# Side-chain substitutions in a minibinder against an ACT domain-containing protein

The target was an ACT domain-containing protein from Desulfovibrionales: MKKFVLSVIGQDKPGILARISTILFSHGCNIEDVSQTILQTEFASIFVVLNPLDRPLETIGAELNSVLGGMGLSAHLRPMSVPAVPEDAPTQPFVITTRGLDKPGTISAVTTGIAALNCNVVNFRAIITQETGEDEMIMIFEVDVPPSVEHRHLRQKMQDVCAPLALTVSVQHRDIFETIHRI

The starting design was a two-helix minibinder of 63 residues: NELRSMLRLAERMLRRFRRELRRARRRGDRRRERRLENGYDIVIRLINMLRDMIREEEEEEAQ

Computed backbone of the complex, before any changes:
């Protein structure tokens, strides 16, 4: 069975889901799952799409981008391989906490560093504090860390990413974090 | 390129979610806070996927 992931982001307008669904159906595809969100005038979504006829993704993508581009949306399609047998790779739950001023690119830099170690962010919270008279942001990332990544390597990578941004960072296993911070 | 443009849009959207979360928390609006947290999670997942795709393109170009 062939599947692909469709990512869509841009301006929110009436009828986006209907337009996407109509295009996908015309190529013999079915939507298996949708995660979407809207904030003010912006739309973001992730679709898992069944492609049982194995239609060329370039053809489907060209039509999607032609139609959605006229609506101020961008779309990208990525093939999904169907795993023969799901594997439970053991990961360890970690919490990465950063503190510093809310500057453009800060979240991007931190999440890029996390992704560079093949870690997965499974939850995120931001807390605003005014202890210094300006809005500081505490970011809390809950992360699944693969067994190949040692705690000291993760800590070092996060320190390397955060130091140039004037962010303080801590990296703790979730069990230790819960003991200290009661989350 | 297209992936990088989408990533910049997603990062901008994430910043807007942060601002709206701050507002909802100050007002004690727990229902809106939960909706915003769900949307924030979706945008984080999108950012991670876009970064993976960009990394894969860079690896292919280096071969």
């Amino acid at each position: 069975m062939k599947k692909f992931v469709l990512s869509v982001i841009g301006q929110d307008k009436p009828g986006i889901l209907a337009r996407i669904s109509t295009i996908l159906f015309s190529h013999g595809c079915n939507i298996e799952d949708v995660s979407q969100t809207i904030l003010q005038t912006e739309f973001a979504s992730i679709f898992v799409v069944l492609n049982p006829l194995d239609r060329p993704l370039e053809t489907i993508g060209a039509e999607l981008n032609s139609v959605l581009g006229g609506m101020g949306l961008s779309a990208h399609l990525r093939p999904m391989s169907v795993p023969a047998v799901p594997e439970d790779a053991p990961t360890q739950p970690f919490v990465i906490t950063t503190r510093g001023l809310d500057k453009p690119g800060t979240i991007s830099a931190v999440t890029t560093g996390i992704a560079a170690l093949n870690c997965n962010v499974v939850n995120f919270r931001a807390i605003i504090t005014q202890e210094t008279g300006e809005d500081e942001m505490i970011m809390i990332f809950e992360v699944d860390v693969p067994p190949s990544v040692e705690h000291r390597h993760l800590r070092q990578k996060m320190q390397d990413v955060c130091a140039p941004l004037a962010l303080t960072v801590s990296v703790q296993h979730r069990d230790i974090f819960e003991t200290i911070h009661r989350i | 390129n297209e992936l990088r443009s989408m990533l910049r849009l997603a990062e901008r959207m994430l910043r807007r979610f942060r601002r709206e979360l701050r507002r909802a928390r100050r007002r004690g609006d727990r229902r809106r806070e939960r909706r915003l947290e769900n949307g924030y999670d979706i945008v984080i997942r999108l950012i991670n996927m876009l970064r993976d795709m960009i990394r894969e393109e860079e690896e292919e170009e280096a071969q």

The site centred on target strands bearing I9, T37, I46, H76 and R78, and extended to the region around target I107 and F124. All structures and outcomes were computed from models of the interface, and none was measured. Residues belong to the binder unless assigned to the target.

## Round 1

The first variant was E20->R/L46->Y. E20, in helix 1, had rested on target L39, and L46, in helix 2, on target I9 and I46. The pair was predicted to be strongly destabilizing for binding. No reliable pose emerged. A rigid tyrosine may have fitted poorly among the aliphatic side chains, although the charge reversal could also have been responsible.

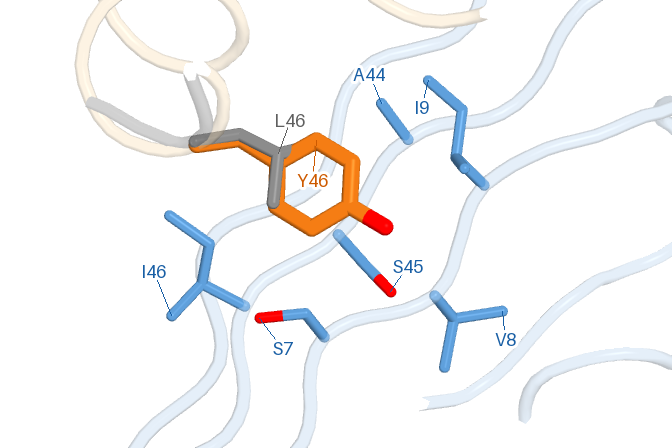
L46->Y overlaid on the earlier pose near target I9 and I46, with the old side chain gray, the new one orange and target residues blue. Here and below, any dashes link polar atoms that lie close in one sampled model; the text goes by what most predictions agree on, which may be fewer bonds.

## Round 2

In A10->I/Y40->D, A10 had grazed target I9 and Y40 had packed against target F124. Once both were replaced, the modelled interaction weakened sharply. The binder could not be placed with confidence. Exchanging aromatic packing for a charge was a plausible cause, as was crowding by isoleucine.

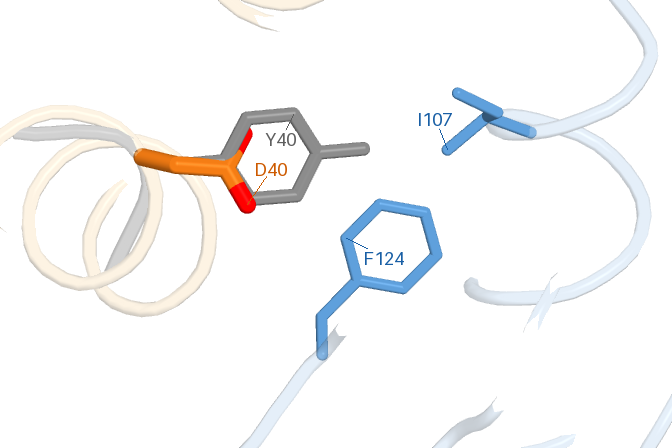
Y40->D overlaid on the earlier pose near target I107 and F124.

## Round 3

D52->Q replaced a helix 2 aspartate that only brushed target R78. Predicted binding showed essentially no change. Q52 found no lasting partner, so little appeared to be gained or lost.

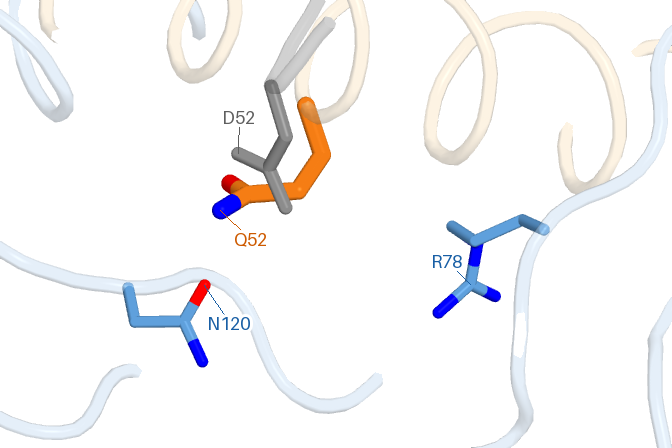
D52->Q with target R78 and N120.

## Round 4

E2->A altered an N-terminal residue with no consistent target contact. In a word, the prediction was neutral. Alanine also stayed clear, and contacts gained elsewhere, including a salt bridge from R22 to target D135, brought no evident benefit.

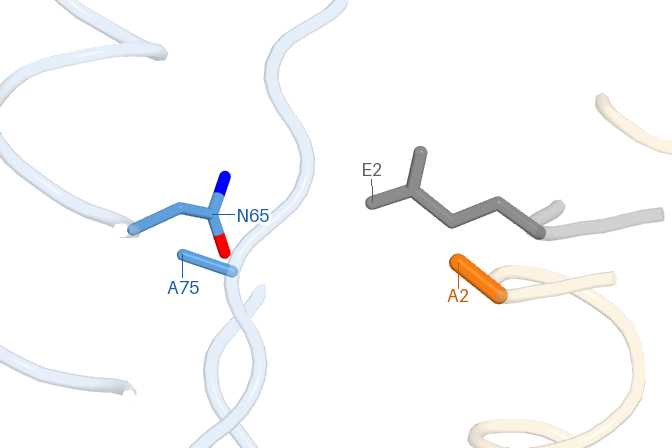
E2->A with target N65 and A75.

## Round 5

D41->S changed a helix 2 residue at the fringe of target N123 and F124. The substitution was predicted to be strongly stabilizing for binding, and the variant became the current lead. S41 hydrogen-bonded to the backbone of target A126, while L21 reached target I128 and R22 paired with target D135. A small, uncharged hydroxyl probably approached the strand's carbonyls more easily than a carboxylate could.

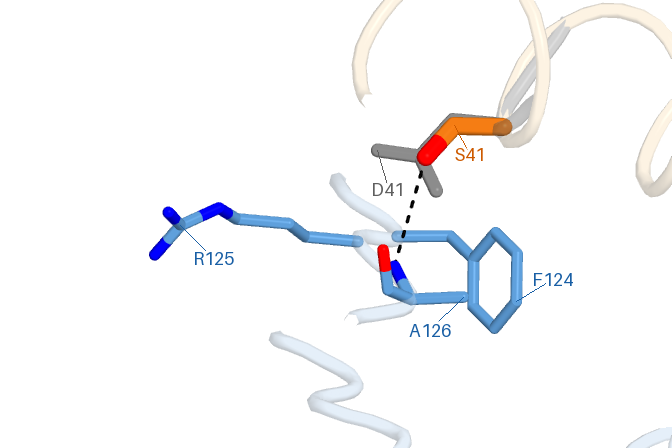
D41->S with target F124, R125 and A126, the old binder overlaid on the new pose.

## Round 6

E37->Q/M53->S changed both ends of helix 2. E37 had skimmed target R125 to I127, and M53 had packed on target H76 and R78. With the pair introduced, the modelled interaction strengthened, and both were retained. Q37 hydrogen-bonded to the backbone of target I128, S53 did so to target H76 and R78, and L50 settled against target H76. Either set of polar contacts could have supplied the gain.

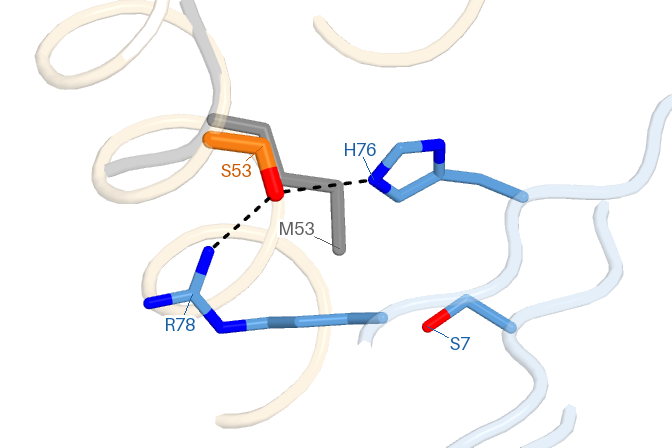
M53->S with target S7, H76 and R78.

## Round 7

N48->G removed a side chain lying against target I107. No appreciable change in binding was predicted. Glycine made only glancing contact, but L14 and I44 gained packing on target P104, perhaps in compensation.

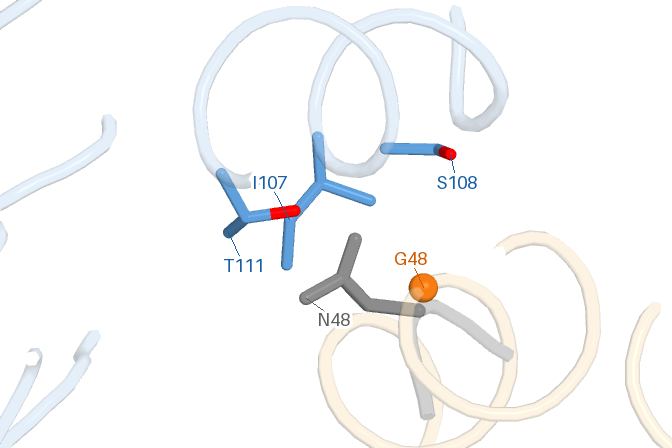
N48->G with target I107, S108 and T111.

## Round 8

E2->H/L46->M came next. E2 by then hydrogen-bonded to target S74, and L46 lay on target S7, I9 and I46. The prediction was better, making this the current lead. H2 packed on target S74 and bonded to the backbone of target A75, while M46 additionally reached target A44 and S45. Flexible methionine may have followed the sheet in a way tyrosine could not, although its contribution was not isolated.

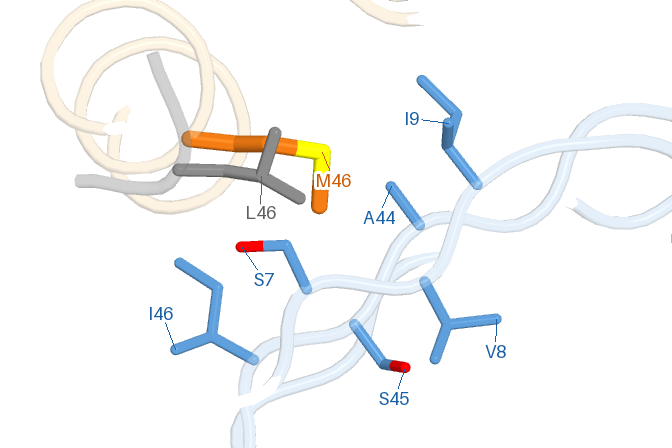
L46->M with target S7, I9, A44, S45 and I46.

## Round 9

In M6->L/I44->H/R51->Y, M6 had spanned target S7, I9 and S74 to H76, I44 had met target I107, and R51 had grazed target P104 and G105. The combination was predicted to be neutral for binding. L6 lost target S7 and H76, H44 added target F124, and Y51 remained peripheral, so losses and gains may have cancelled.

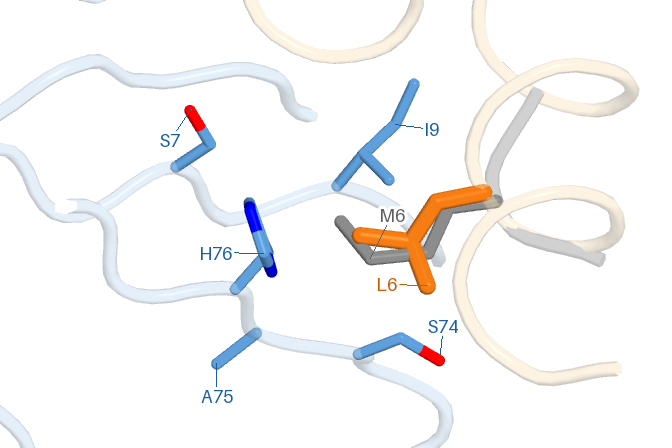
M6->L with target S7, I9, S74, A75 and H76.

## Round 10

M13->F/N48->G/D52->E replaced residues that had, respectively, covered target E42 to A44, packed on target I107, and brushed target R78 and S108. The modelled interaction weakened. F13 nevertheless added target I9, T37 and L39, and E52 formed a salt bridge with target R78, while G48 lost most of its contact. These contacts did not explain the decline, particularly as N48->G had earlier been tolerated.

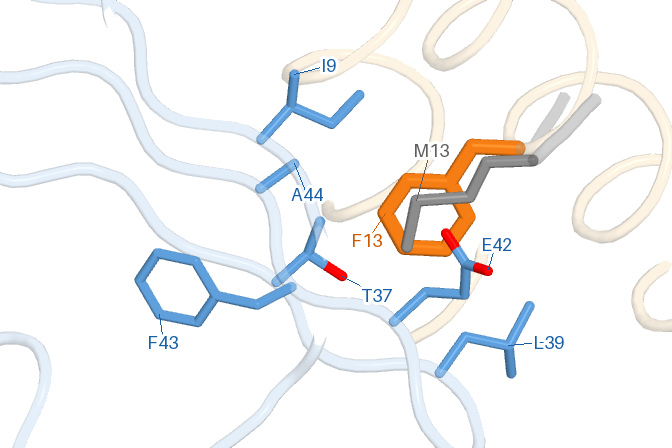
M13->F with target I9, T37, L39 and E42 to A44.

## Round 11

In M49->L/R51->E, M49 had lain across target V5, I46 and R78, while R51 made little contact. Predicted binding neither rose nor fell appreciably. L49 lost target R78 but kept both hydrophobic partners, which probably mattered more, and E51 merely grazed target G105.

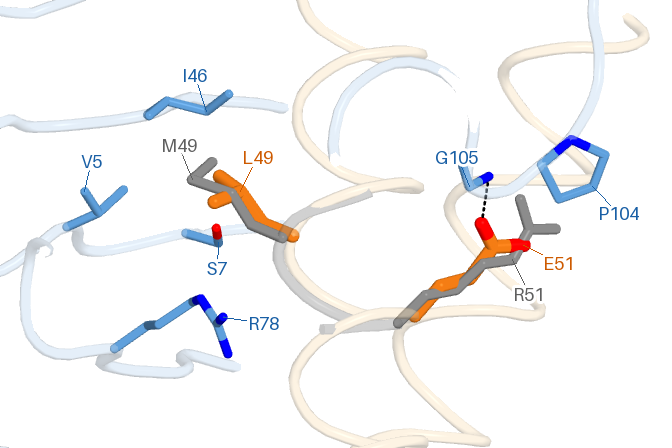
M49->L/R51->E with target V5, I46, R78, P104 and G105.

## Round 12

L3->F/R55->A replaced a leucine resting on target H76 and an arginine hydrogen-bonded to target S108. The predicted result was worse. F3 kept its partner, but A55 had none, and M6, M13 and M46 each lost some packing. The missing bond or displacement by the larger ring could have been responsible.

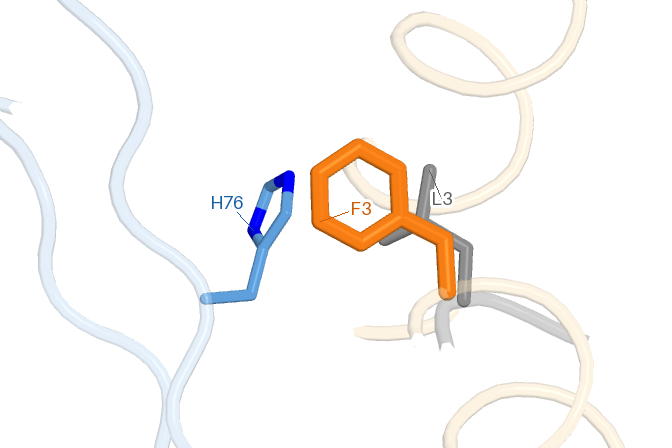
L3->F with target H76.

## Round 13

In R45->M/D52->A/E61->A, R45 had packed on target I46, D52 had scarcely reached the target, and E61 had no steady partner. The set was computed to be neutral for binding. M45 kept target I46 and added target F124, while the alanines made little or no contact. Position 45 therefore seemed to contribute through its hydrocarbon portion.

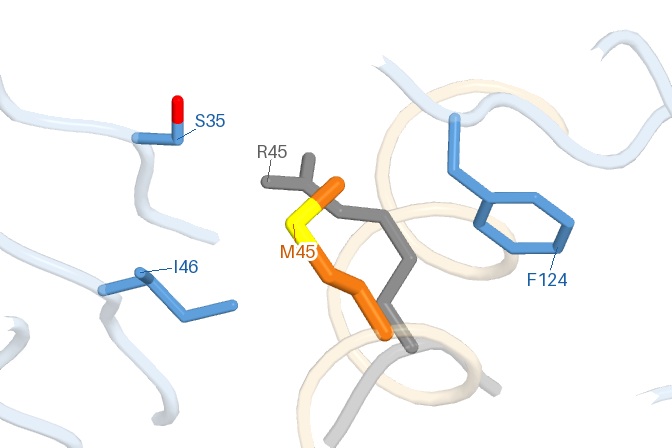
R45->M with target S35, I46 and F124.

## Round 14

R18->H/E20->D/E56->R altered two salt bridges, R18 with target D102 and E56 with target R78, and the packing of E20 on target L39. The modelled interaction persisted essentially unaltered. H18 hydrogen-bonded to target D102, D20 drew back, and R56 placed a like charge near target R78. New hydrogen bonds from Q37 and S41 to the target's N123–A126 strand may have offset the costs.

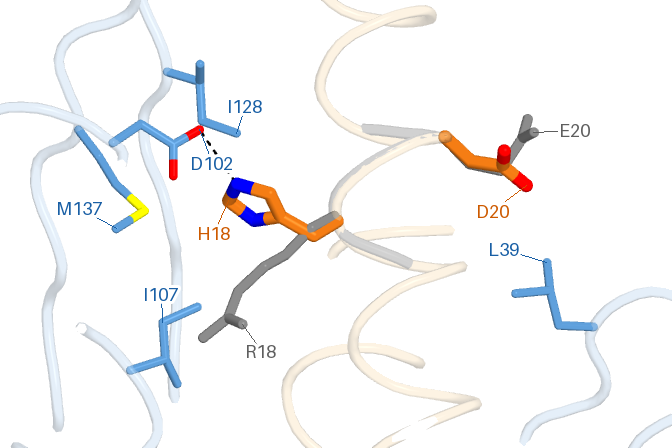
R18->H/E20->D with target L39, D102 and I128, the old binder overlaid on the new pose.

## Round 15

M6->E/R16->N/Y40->W affected three patches. M6 had spanned target S7, I9 and S74 to H76, R16 had engaged target Q40 and E42, and Y40 had met target D102 and I128. Predicted binding decreased. E6 gained hydrogen bonds but lost packing, N16 kept only a hydrogen bond to target E42, and W40 shifted to target A126 and M137. A charge beside target I9 and the lost salt bridge were both plausible penalties.

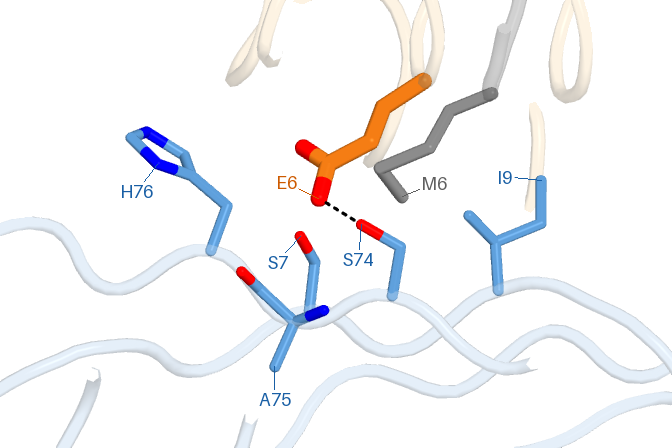
M6->E with target S7, I9, S74, A75 and H76.

## Round 16

In Y40->F/R51->E/D52->Q, Y40 had hydrogen-bonded to target D102 and packed on target I128, whereas R51 and D52 had been marginal. The prediction was better, and all three entered the current lead. F40 packed on target I107, F124 and A126, E51 hydrogen-bonded to target T112, and Q52 bonded to target R78, N120 and the C119 backbone. R51->E and D52->Q had appeared in neutral variants before, so their new contacts may have depended on a shifted pose, possibly aided by losing the tyrosine hydroxyl.

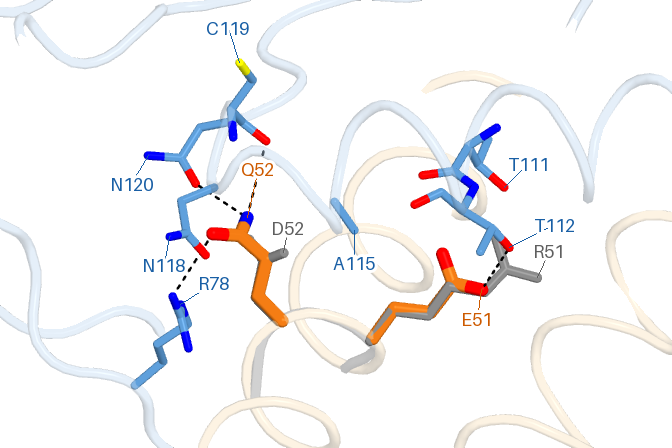
R51->E/D52->Q with target R78, T112, C119 and N120, the old binder overlaid on the new pose.

## Round 17

In F17->K/G39->L, F17 had covered target T37 and L39, and G39 had just reached target T37. The pair was predicted to destabilize binding. K17 formed a salt bridge with target E42 but left target T37, which the new leucine contacted instead. F40 lost target I107 and A126, suggesting that the missing ring or the added bulk had unsettled the fit.

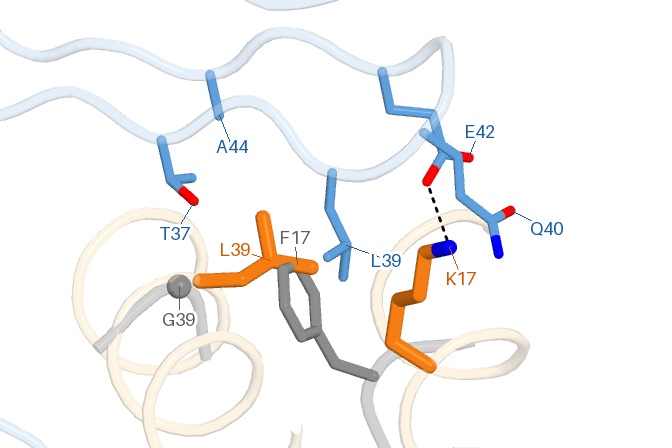
F17->K/G39->L with target T37, L39 and E42.

## Round 18

E51->W replaced a glutamate that packed on and hydrogen-bonded to target T112. The modelled interaction was left much as before. W51 kept the packing and a hydrogen bond but lost the backbone bond, suggesting that this position did not require a charge.

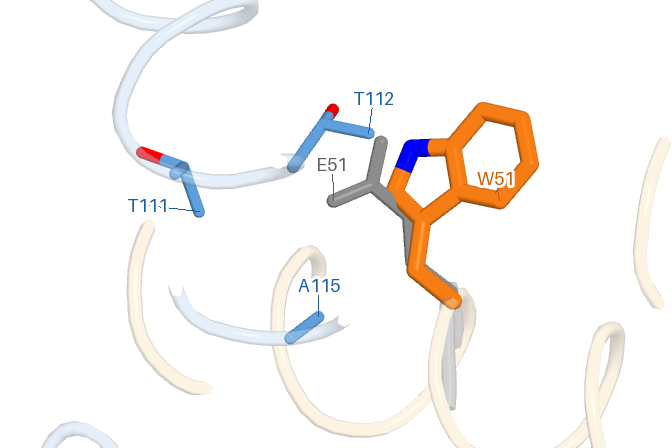
E51->W with target T111, T112 and A115.

## The preferred design and the target's requirements

The best design came from round 16 and carried E2->H/E37->Q/Y40->F/D41->S/L46->M/R51->E/D52->Q/M53->S. It had a confidently modelled interface and was predicted to bind far better than the start: NHLRSMLRLAERMLRRFRRELRRARRRGDRRRERRLQNGFSIVIRMINMLEQSIREEEEEEAQ

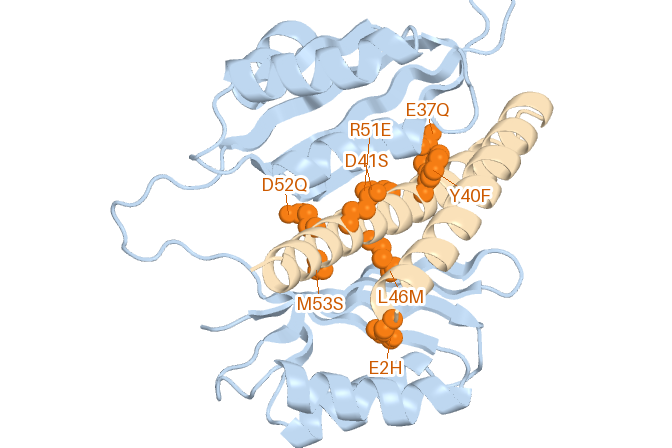
The final complex, with the target pale blue, the binder pale orange and the substituted side chains as orange spheres.

The predictions favored a hydrophobic centre, with flexible M6, M13 and M46 around target I9, an aliphatic residue at 49 against target V5 and I46, F17 over target T37 and L39, and F40 against target I107 and F124. Around it they favored uncharged hydrogen-bonding groups. The clearest was serine at 41 beside the target's N123–A126 strand, the only substitution that improved predicted binding when tested alone. H2, Q37, Q52 and S53 were supported only in combination, while position 51 accepted varied side chains.

The predictions disfavored variants that put charges at 6, 17 or 40, or larger aromatic rings at 3, 13, 40 or 46, although each of these came with other substitutions. Extra contacts or salt bridges did not by themselves ensure a predicted gain.